Student: A leucine sits on a target helix in the middle of this binding site, and a helical minibinder lies across it. The target is a response regulator receiver domain-containing protein from Salinimicrobium.

Target sequence: MFVSNDAQSLEILVVDDDKVVTLLHKNLLRNSGLNWPPVICENGLEAFKYIEKNDGDRKHFLIFLDLNMPVLNGWKFLKKLKKLELLSRVNVVIVTSSINQKDYLKAQKYESVLYYCKKPMRLECIEKIMDHEVLKPFFTDVTAQ

Starting binder: QLPSRVATYQEEKEYYLSSPRLRRLFRQFREEFWELMAEEARKAGQGDLYAEYYERYYLPDLADDDEDDQQ

A model of the two together, with the target as the first chain:
Amino acid sequence: MFVSNDAQSLEILVVDDDKVVTLLHKNLLRNSGLNWPPVICENGLEAFKYIEKNDGDRKHFLIFLDLNMPVLNGWKFLKKLKKLELLSRVNVVIVTSSINQKDYLKAQKYESVLYYCKKPMRLECIEKIMDHEVLKPFFTDVTAQ
Amino acid sequence: QLPSRVATYQEEKEYYLSSPRLRRLFRQFREEFWELMAEEARKAGQGDLYAEYYERYYLPDLADDDEDDQQ
Repeated sequence: MFVSNDAQSLEILVVDDDKVVTLLHKNLLRNSGLNWPPVICENGLEAFKYIEKNDGDRKHFLIFLDLNMPVLNGWKFLKKLKKLELLSRVNVVIVTSSINQKDYLKAQKYESVLYYCKKPMRLECIEKIMDHEVLKPFFTDVTAQ
Repeated sequence: QLPSRVATYQEEKEYYLSSPRLRRLFRQFREEFWELMAEEARKAGQGDLYAEYYERYYLPDLADDDEDDQQ
């Protein structure tokens, strides 16, 4: 969990039913300076329940979201999330097997979606995220110990 | 020939082998990666072939650690 100078916190979720993919994403994030493990959710329902349980003022979620999952897919997750009145700020990065214009445009209807990236997730995607105006304070304010 | 399940993760493997930094990272978790790959192959009925293929053809690709020899 990351804490900014103004006492806001960041939790990172990796939401994908493919354990190979979640292993890869977890380790790529660690290579980018994320020393705390992300929360791993195997479907949209697990992710939704986690967010609902851990909602709070001054809290941010960063969610790496697969679209194609059993139980609750990524689109249904985004739809449920949109209807929820959260205290937390939610930021979604969609990570998908293929890029197509229809899905890209659909993703843009959700204000929570910051980026739309192709699998395999690459360092360049993570670098854009860490430089995003909303998230950047969590990564540049950490004092070395 | 490679089982079709193995081909599903070929692009991911190629990415992690694409630079010395990513190869070094992959080496830290490579055994867990291949254990998960073997588990997925077993679910698809391809487990013995995949494990044998990994040991004979893919594991040596990770032996080269030439970036650590630089000053």

What surrounds that leucine?

Tutor: It is the target's L24, in a nonpolar strip with V20, L23 and L28. Polar K19, K26, N27, R30 and N31 border the strip, and P120 through L123 lie alongside. All structures and binding effects here are computed, with nothing measured in an assay. Each mutant is built on the best design so far, the incumbent.

Student: The binder's D64, on helix 3, has no lasting contact with the target. Does D64L help or harm predicted binding?

Tutor: It helps, and is carried forward. The leucine makes no steady contact either. Elsewhere, binder R5, Y16 and R21 engage target V20, N27 and E127 respectively, while binder Y9 lets go and E12 leaves target P120. Any benefit seems indirect.

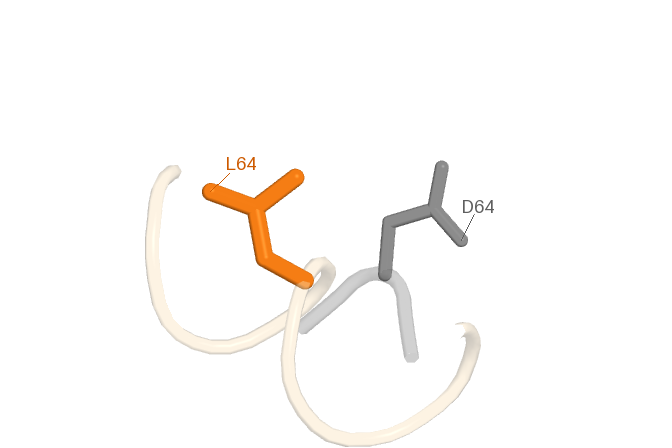
D64L, with the old binder overlaid on the new pose, the old side chain gray and the new orange; target residues, otherwise blue, are too distant to appear. Only one of the repeated predictions is pictured each time, with dashes for its possible hydrogen bonds; the text counts only contacts that most of the models share.

Student: Binder E32, on helix 2, touches target L23 and forms a salt bridge with R30. Is E32K predicted to be a poorer binder than the incumbent?

Tutor: Yes, far poorer. Lysine still reaches L23, but the bridge is gone. A positive charge probably sits badly beside the target's K26 and R30.

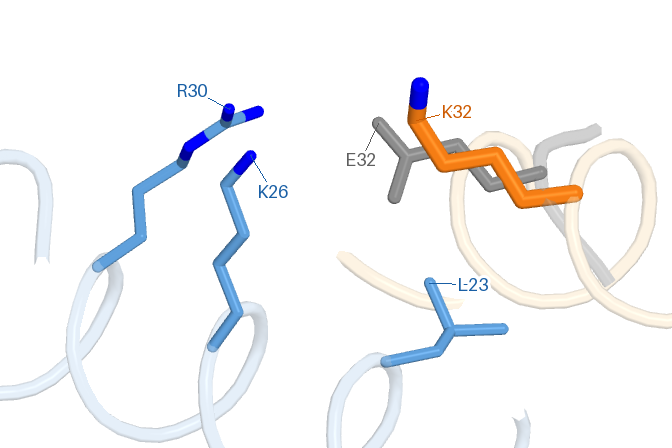
E32K with target L23, K26 and R30.

Student: Binder Y15, on helix 1, rests against target R122 and hydrogen-bonds to the backbone of L123. How would you classify Y15F for predicted affinity?

Tutor: Strongly affinity-reducing, with no reliable bound arrangement. Phenylalanine lacks only the hydroxyl, which suggests that the backbone hydrogen bond is an anchor.

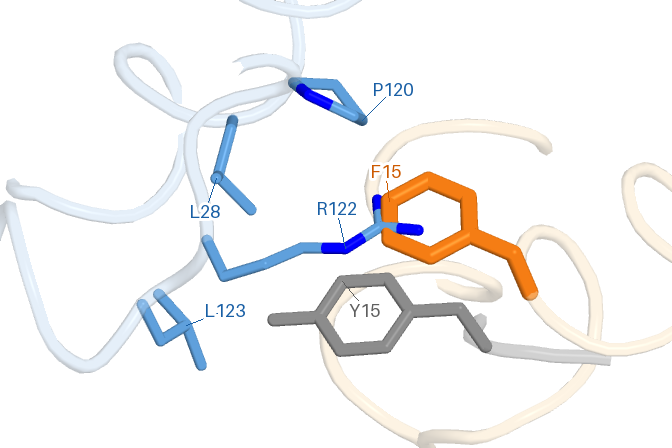
Y15F overlaid on the earlier design's pose, with target L28, P120, R122 and L123.

Student: Y16H/Q28Y/E32I replaces the binder's hydrogen-bond partner for target N27, a residue touching R30, and the glutamate bridging to R30. Does it help or harm?

Tutor: It greatly harms predicted binding, and the mutant cannot be placed with confidence. Losing the salt bridge may contribute, but the changes cannot be judged separately.

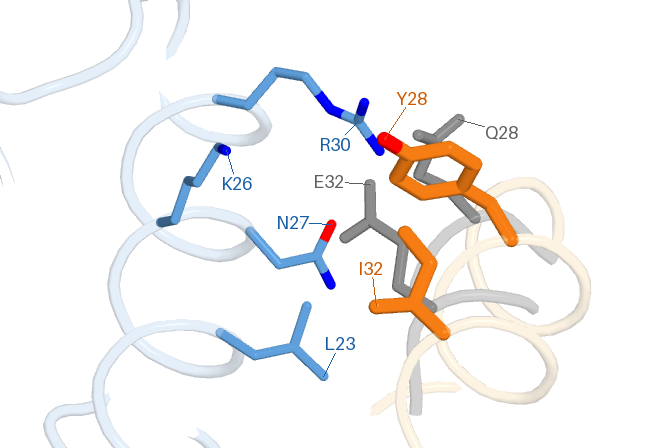
E32I and Q28Y with target L23, K26, N27 and R30.

Student: Binder F29, on helix 2, lies against target L23 and L24. Is F29M expected to bind more poorly than the incumbent?

Tutor: Yes, much more poorly, and its placement is uncertain. Methionine is nonpolar too, so its flexibility may be the difficulty: it offers the leucines a less defined shape.

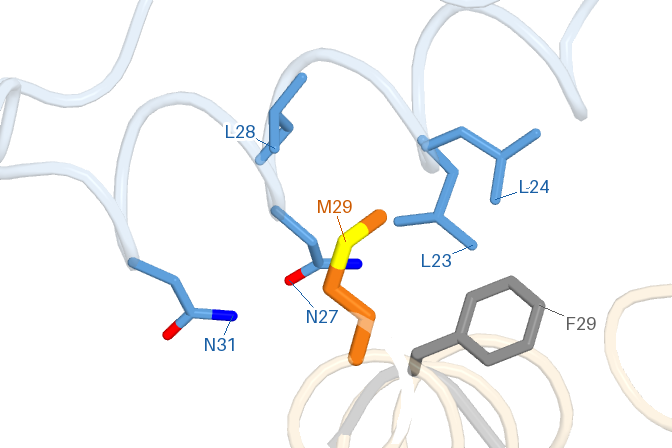
F29M with target L23, L24, N27, L28 and N31.

Student: Binder E12 touches target L24 and pairs with R122, while binder R21 touches target L123 and pairs with E127. Classify E12Y/R21Y/F29Y, which also alters the ring over the leucines.

Tutor: Affinity-reducing, by prediction. Y12 meets target V21, L24 and P120; Y21 keeps L123 and bonds to the target's N31 backbone; Y29 retains only L24. The new packing may not repay the lost salt bridges, though no change is isolated.

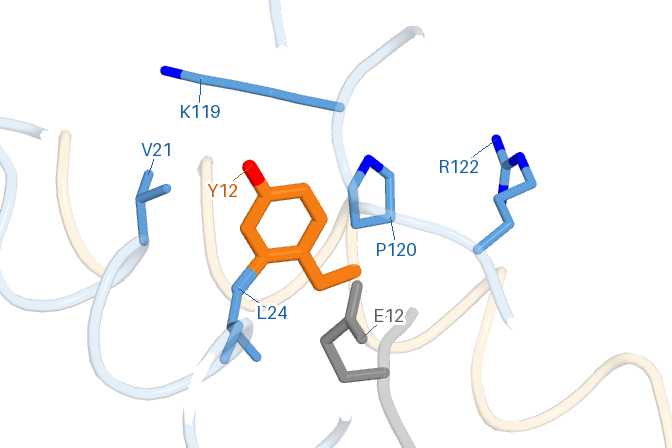
E12Y with target V21, L24, K119, P120 and R122.

Student: R21K/Q28V/F29I changes the binder residues facing target L123 and E127, R30, and the L23 and L24 pair. Tell me plainly whether it helps or harms.

Tutor: It helps predicted binding and becomes the incumbent. I29 sits against target L24 and N27, while K21 and V28 only graze the target. Binder L25 gains target N27 and L28, and binder E12 regains P120, though Y16 loses its hydrogen bond. Smaller side chains may let the helices settle better, but the credit belongs to the set.

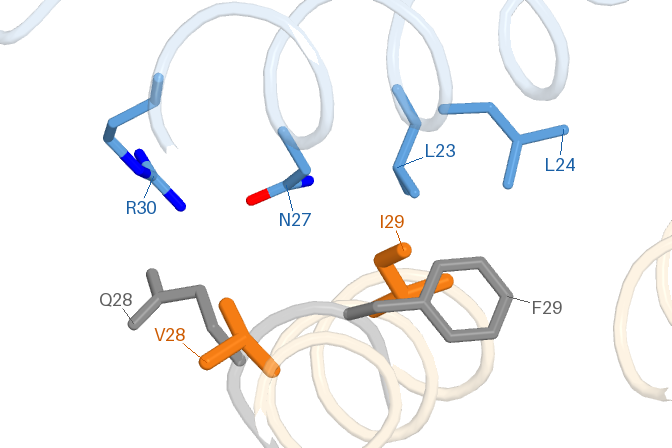
F29I and Q28V with target L23, L24, N27 and R30.

Student: Binder L36, further along helix 2, contacts target K19 and V20. Is L36Q a poorer binder than the incumbent?

Tutor: Yes, it is predicted to be far poorer. Glutamine merely brushes target L23. Its polar amide is probably a poor match for valine and the hydrocarbon stem of lysine.

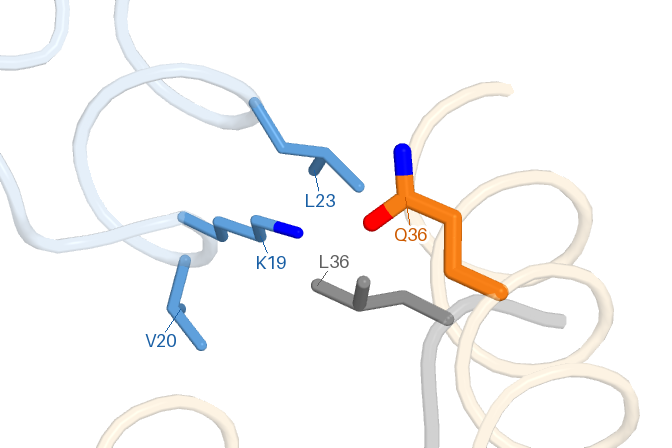
L36Q with target K19, V20 and L23.

Student: Binder R5, on helix 1, leans on target V20. Is R5M affinity-enhancing, affinity-reducing or neutral?

Tutor: Affinity-enhancing in the model, so it is kept. Methionine holds on to V20, binder T8 joins it there, and binder L36 reaches target L23. An uncharged side chain plausibly suits a valine whose neighbor is the positive K19.

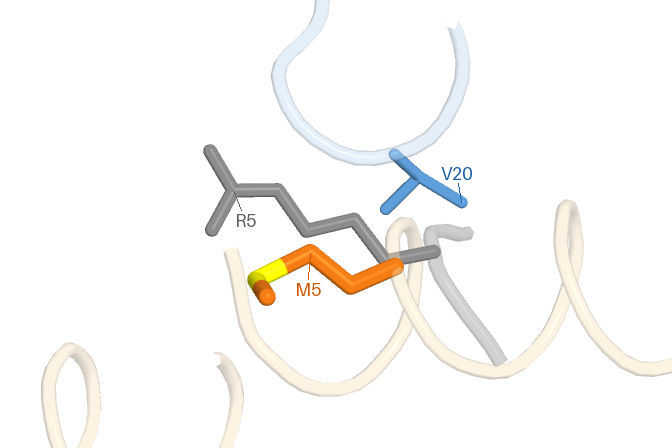
R5M with target V20.

Student: Binder E12 contacts target L24, P120 and R122; binder L25 covers N27, L28 and N31; and binder E40 pairs with K19. Does E12D/L25S/E40L help or harm?

Tutor: It harms predicted binding severely. D12 keeps its packing but loses the bridge to R122, S25 offers just a hydrogen bond to N31, and L40 touches K19 without pairing charges. Shorter reach, less nonpolar surface and lost charge could all contribute.

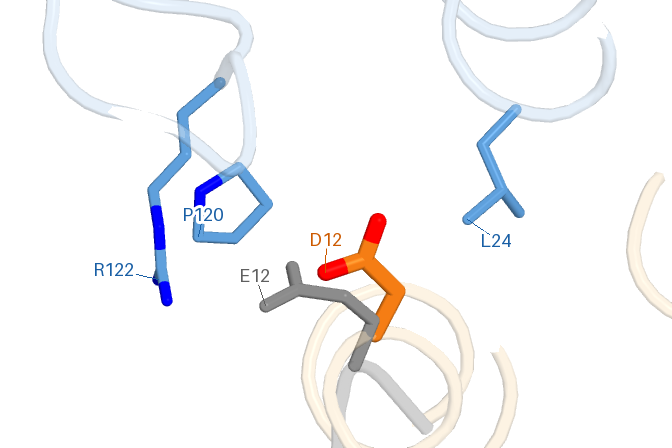
E12D with target L24, P120 and R122.

Student: Binder L36 now lies against target K19 and L23. Is L36F predicted to bind more poorly?

Tutor: Yes, more poorly. The ring keeps only K19, and binder E40 loses its bridge to that lysine. The drop is smaller than with glutamine, suggesting that nonpolar character matters here and leucine's shape fits better than a ring.

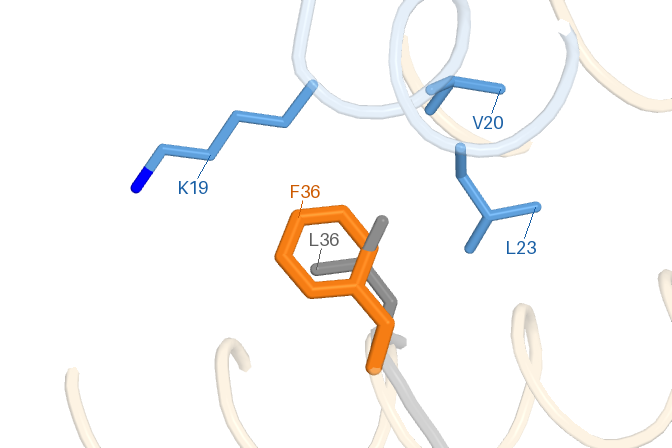
L36F with target K19, V20 and L23.

Student: Binder M37, on helix 2, makes no persistent target contact. How does M37L classify?

Tutor: Neutral for predicted affinity, so the incumbent stays. Leucine also stays off the target, which probably explains why this conservative swap matters little.

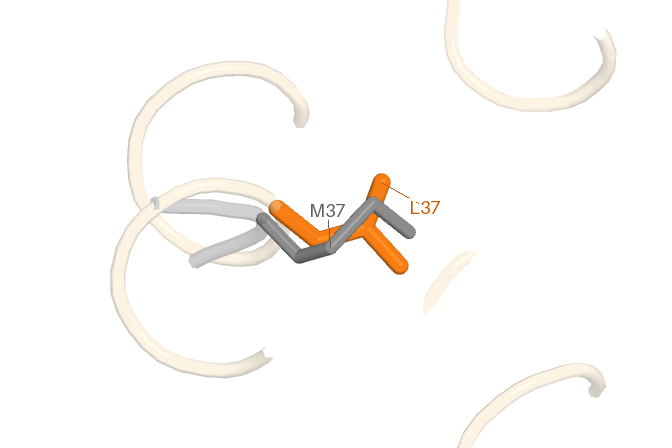
M37L, with no target residue near enough to draw.

Student: Binder I29 touches target L24 and N27. Does going back with I29F help or harm?

Tutor: It harms modelled binding. The ring takes target L23 and L24. Binder Y16 regains its bond to N27 but leaves L24, and binder T8 and E12 lose V20 and P120. This isolates an advantage for isoleucine, perhaps because a bulky ring displaces helix 1.

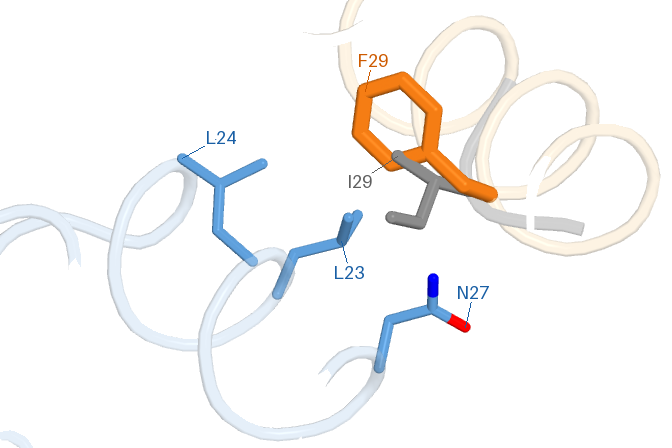
I29F with target L23, L24 and N27.

Student: I29Y replaces the same isoleucine over target L24 and N27. Is that a poorer binder than the incumbent?

Tutor: Yes, poorer by prediction. Tyrosine reaches target L23, L24 and N27, but binder L25 trades its usual packing for contact with R30 and a backbone bond to N27. With the methionine result, this suggests that position 29 prefers a side chain both compact and fairly rigid.

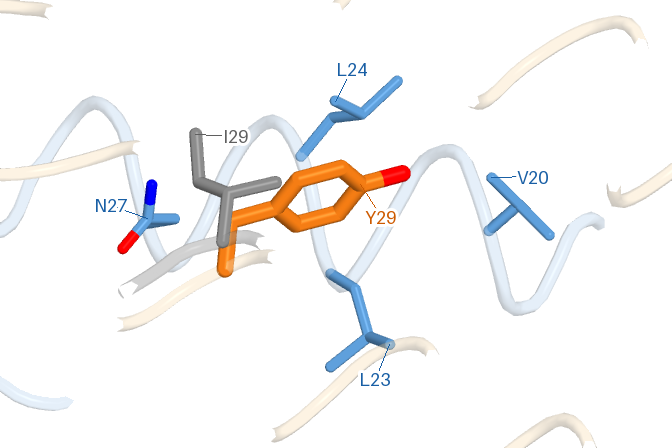
I29Y with target V20, L23, L24 and N27.

Student: Binder F33, on helix 2, covers target V20. Classify F33M for me.

Tutor: It is computed to be affinity-reducing. Methionine contacts target L23 instead, while binder E12 loses P120 and binder Y16 loses L24. The ring may both cover the valine and support the neighboring helix.

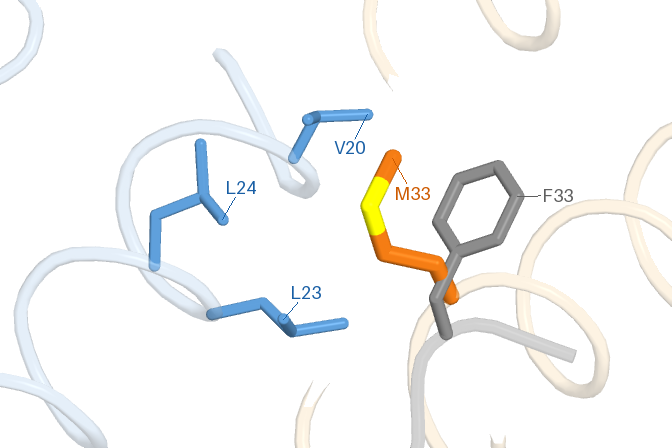
F33M with target V20, L23 and L24.

Student: Binder Y16, on helix 1, lies across target L24 and L28. Does Y16E help or harm?

Tutor: It does great harm to predicted binding. Glutamate hardly reaches L24, and binder E12 slips off target P120. The likely cost is replacing a broad ring with a charge against nonpolar leucines.

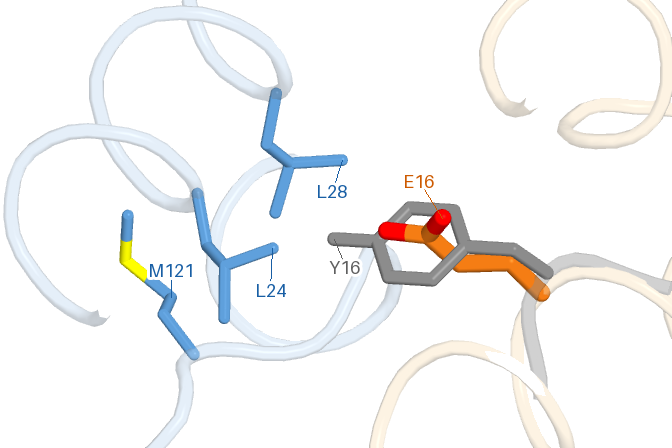
Y16E with target L24, L28 and M121.

Student: Binder A63, on helix 3, has no regular partner on the target. Is A63D a poorer binder?

Tutor: No, it is predicted to be equivalent, and the incumbent stands. Aspartate finds no partner either, so its charge is presumably too remote to matter.

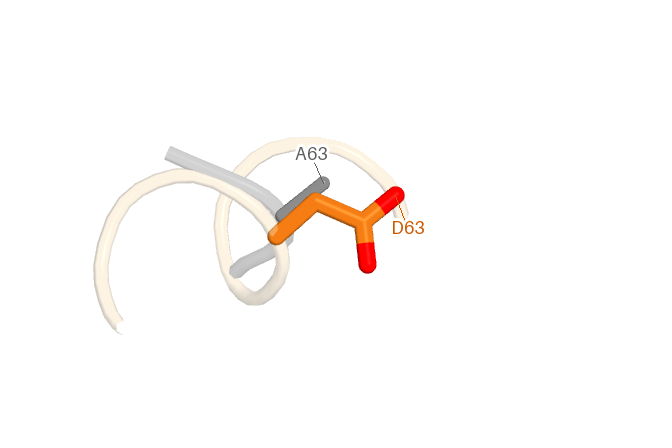
A63D, with no target residue within drawing range.

Student: Binder M5 rests on target V20. Where does M5Y fall: enhancing, reducing or neutral?

Tutor: Neutral in predicted affinity, so methionine remains. Tyrosine touches the same valine, suggesting that this position accepts uncharged side chains of different shapes.

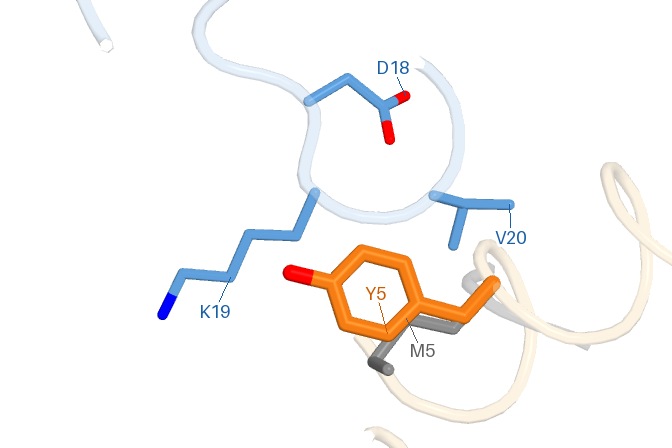
M5Y with target D18, K19 and V20.

Student: Binder M5 touches target V20, binder K21 skims N31, and binder I29 meets L24 and N27. Does M5H/K21R/I29F help or harm?

Tutor: It harms expected binding. H5 keeps V20, R21 recovers target L123 and the E127 bridge, and F29 covers L23 and L24. Helix 1 loses the same contacts as with I29F alone, so the ring may be responsible, though the other changes are not separated. The restored bridge is not enough to compensate.

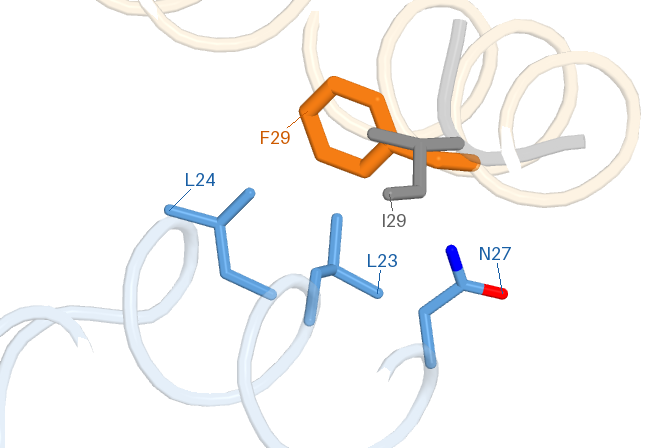
I29F with target L23, L24 and N27.

Student: Which design ranks best overall?

Tutor: The one carrying R5M/R21K/Q28V/F29I/D64L. It is predicted to bind far better than the start, with a confidently modelled interface.

Its sequence: QLPSMVATYQEEKEYYLSSPKLRRLFRVIREEFWELMAEEARKAGQGDLYAEYYERYYLPDLALDDEDDQQ

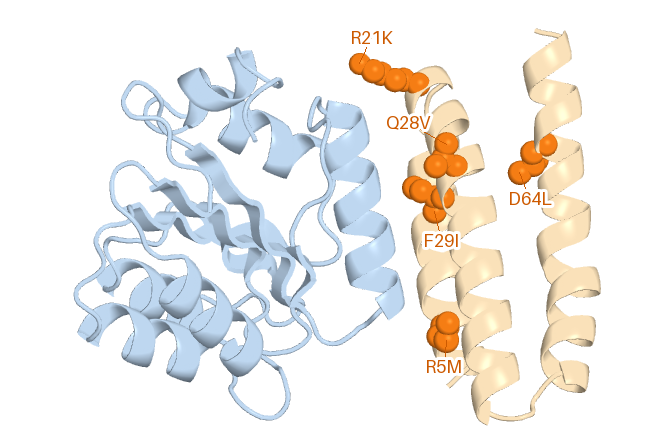
The whole final complex, target pale blue and binder pale orange, with side chains that differ from the start as orange spheres.

Student: What does this target want from a binder?

Tutor: The predictions favor nonpolar cover for its valine and leucine strip, supplied by the binder's helices 1 and 2. That means tyrosine at binder position 16, compact isoleucine at 29, phenylalanine at 33, leucine at 36, and methionine or tyrosine at 5. Binder L22 and L25 extend the packing, though neither is tested alone. Binder Y15 appears to need its hydroxyl for the target's L123 backbone.

Around the strip, they favor glutamates facing positive residues: binder E32 toward target K26 and R30, and, on evidence from combined changes, binder E12 toward R122 and binder E40 toward K19. In the binder, they disfavor a positive charge at 32, a negative charge at 16, a polar amide at 36, aromatic rings at 29 or 36, and flexible methionine at 29 or 33.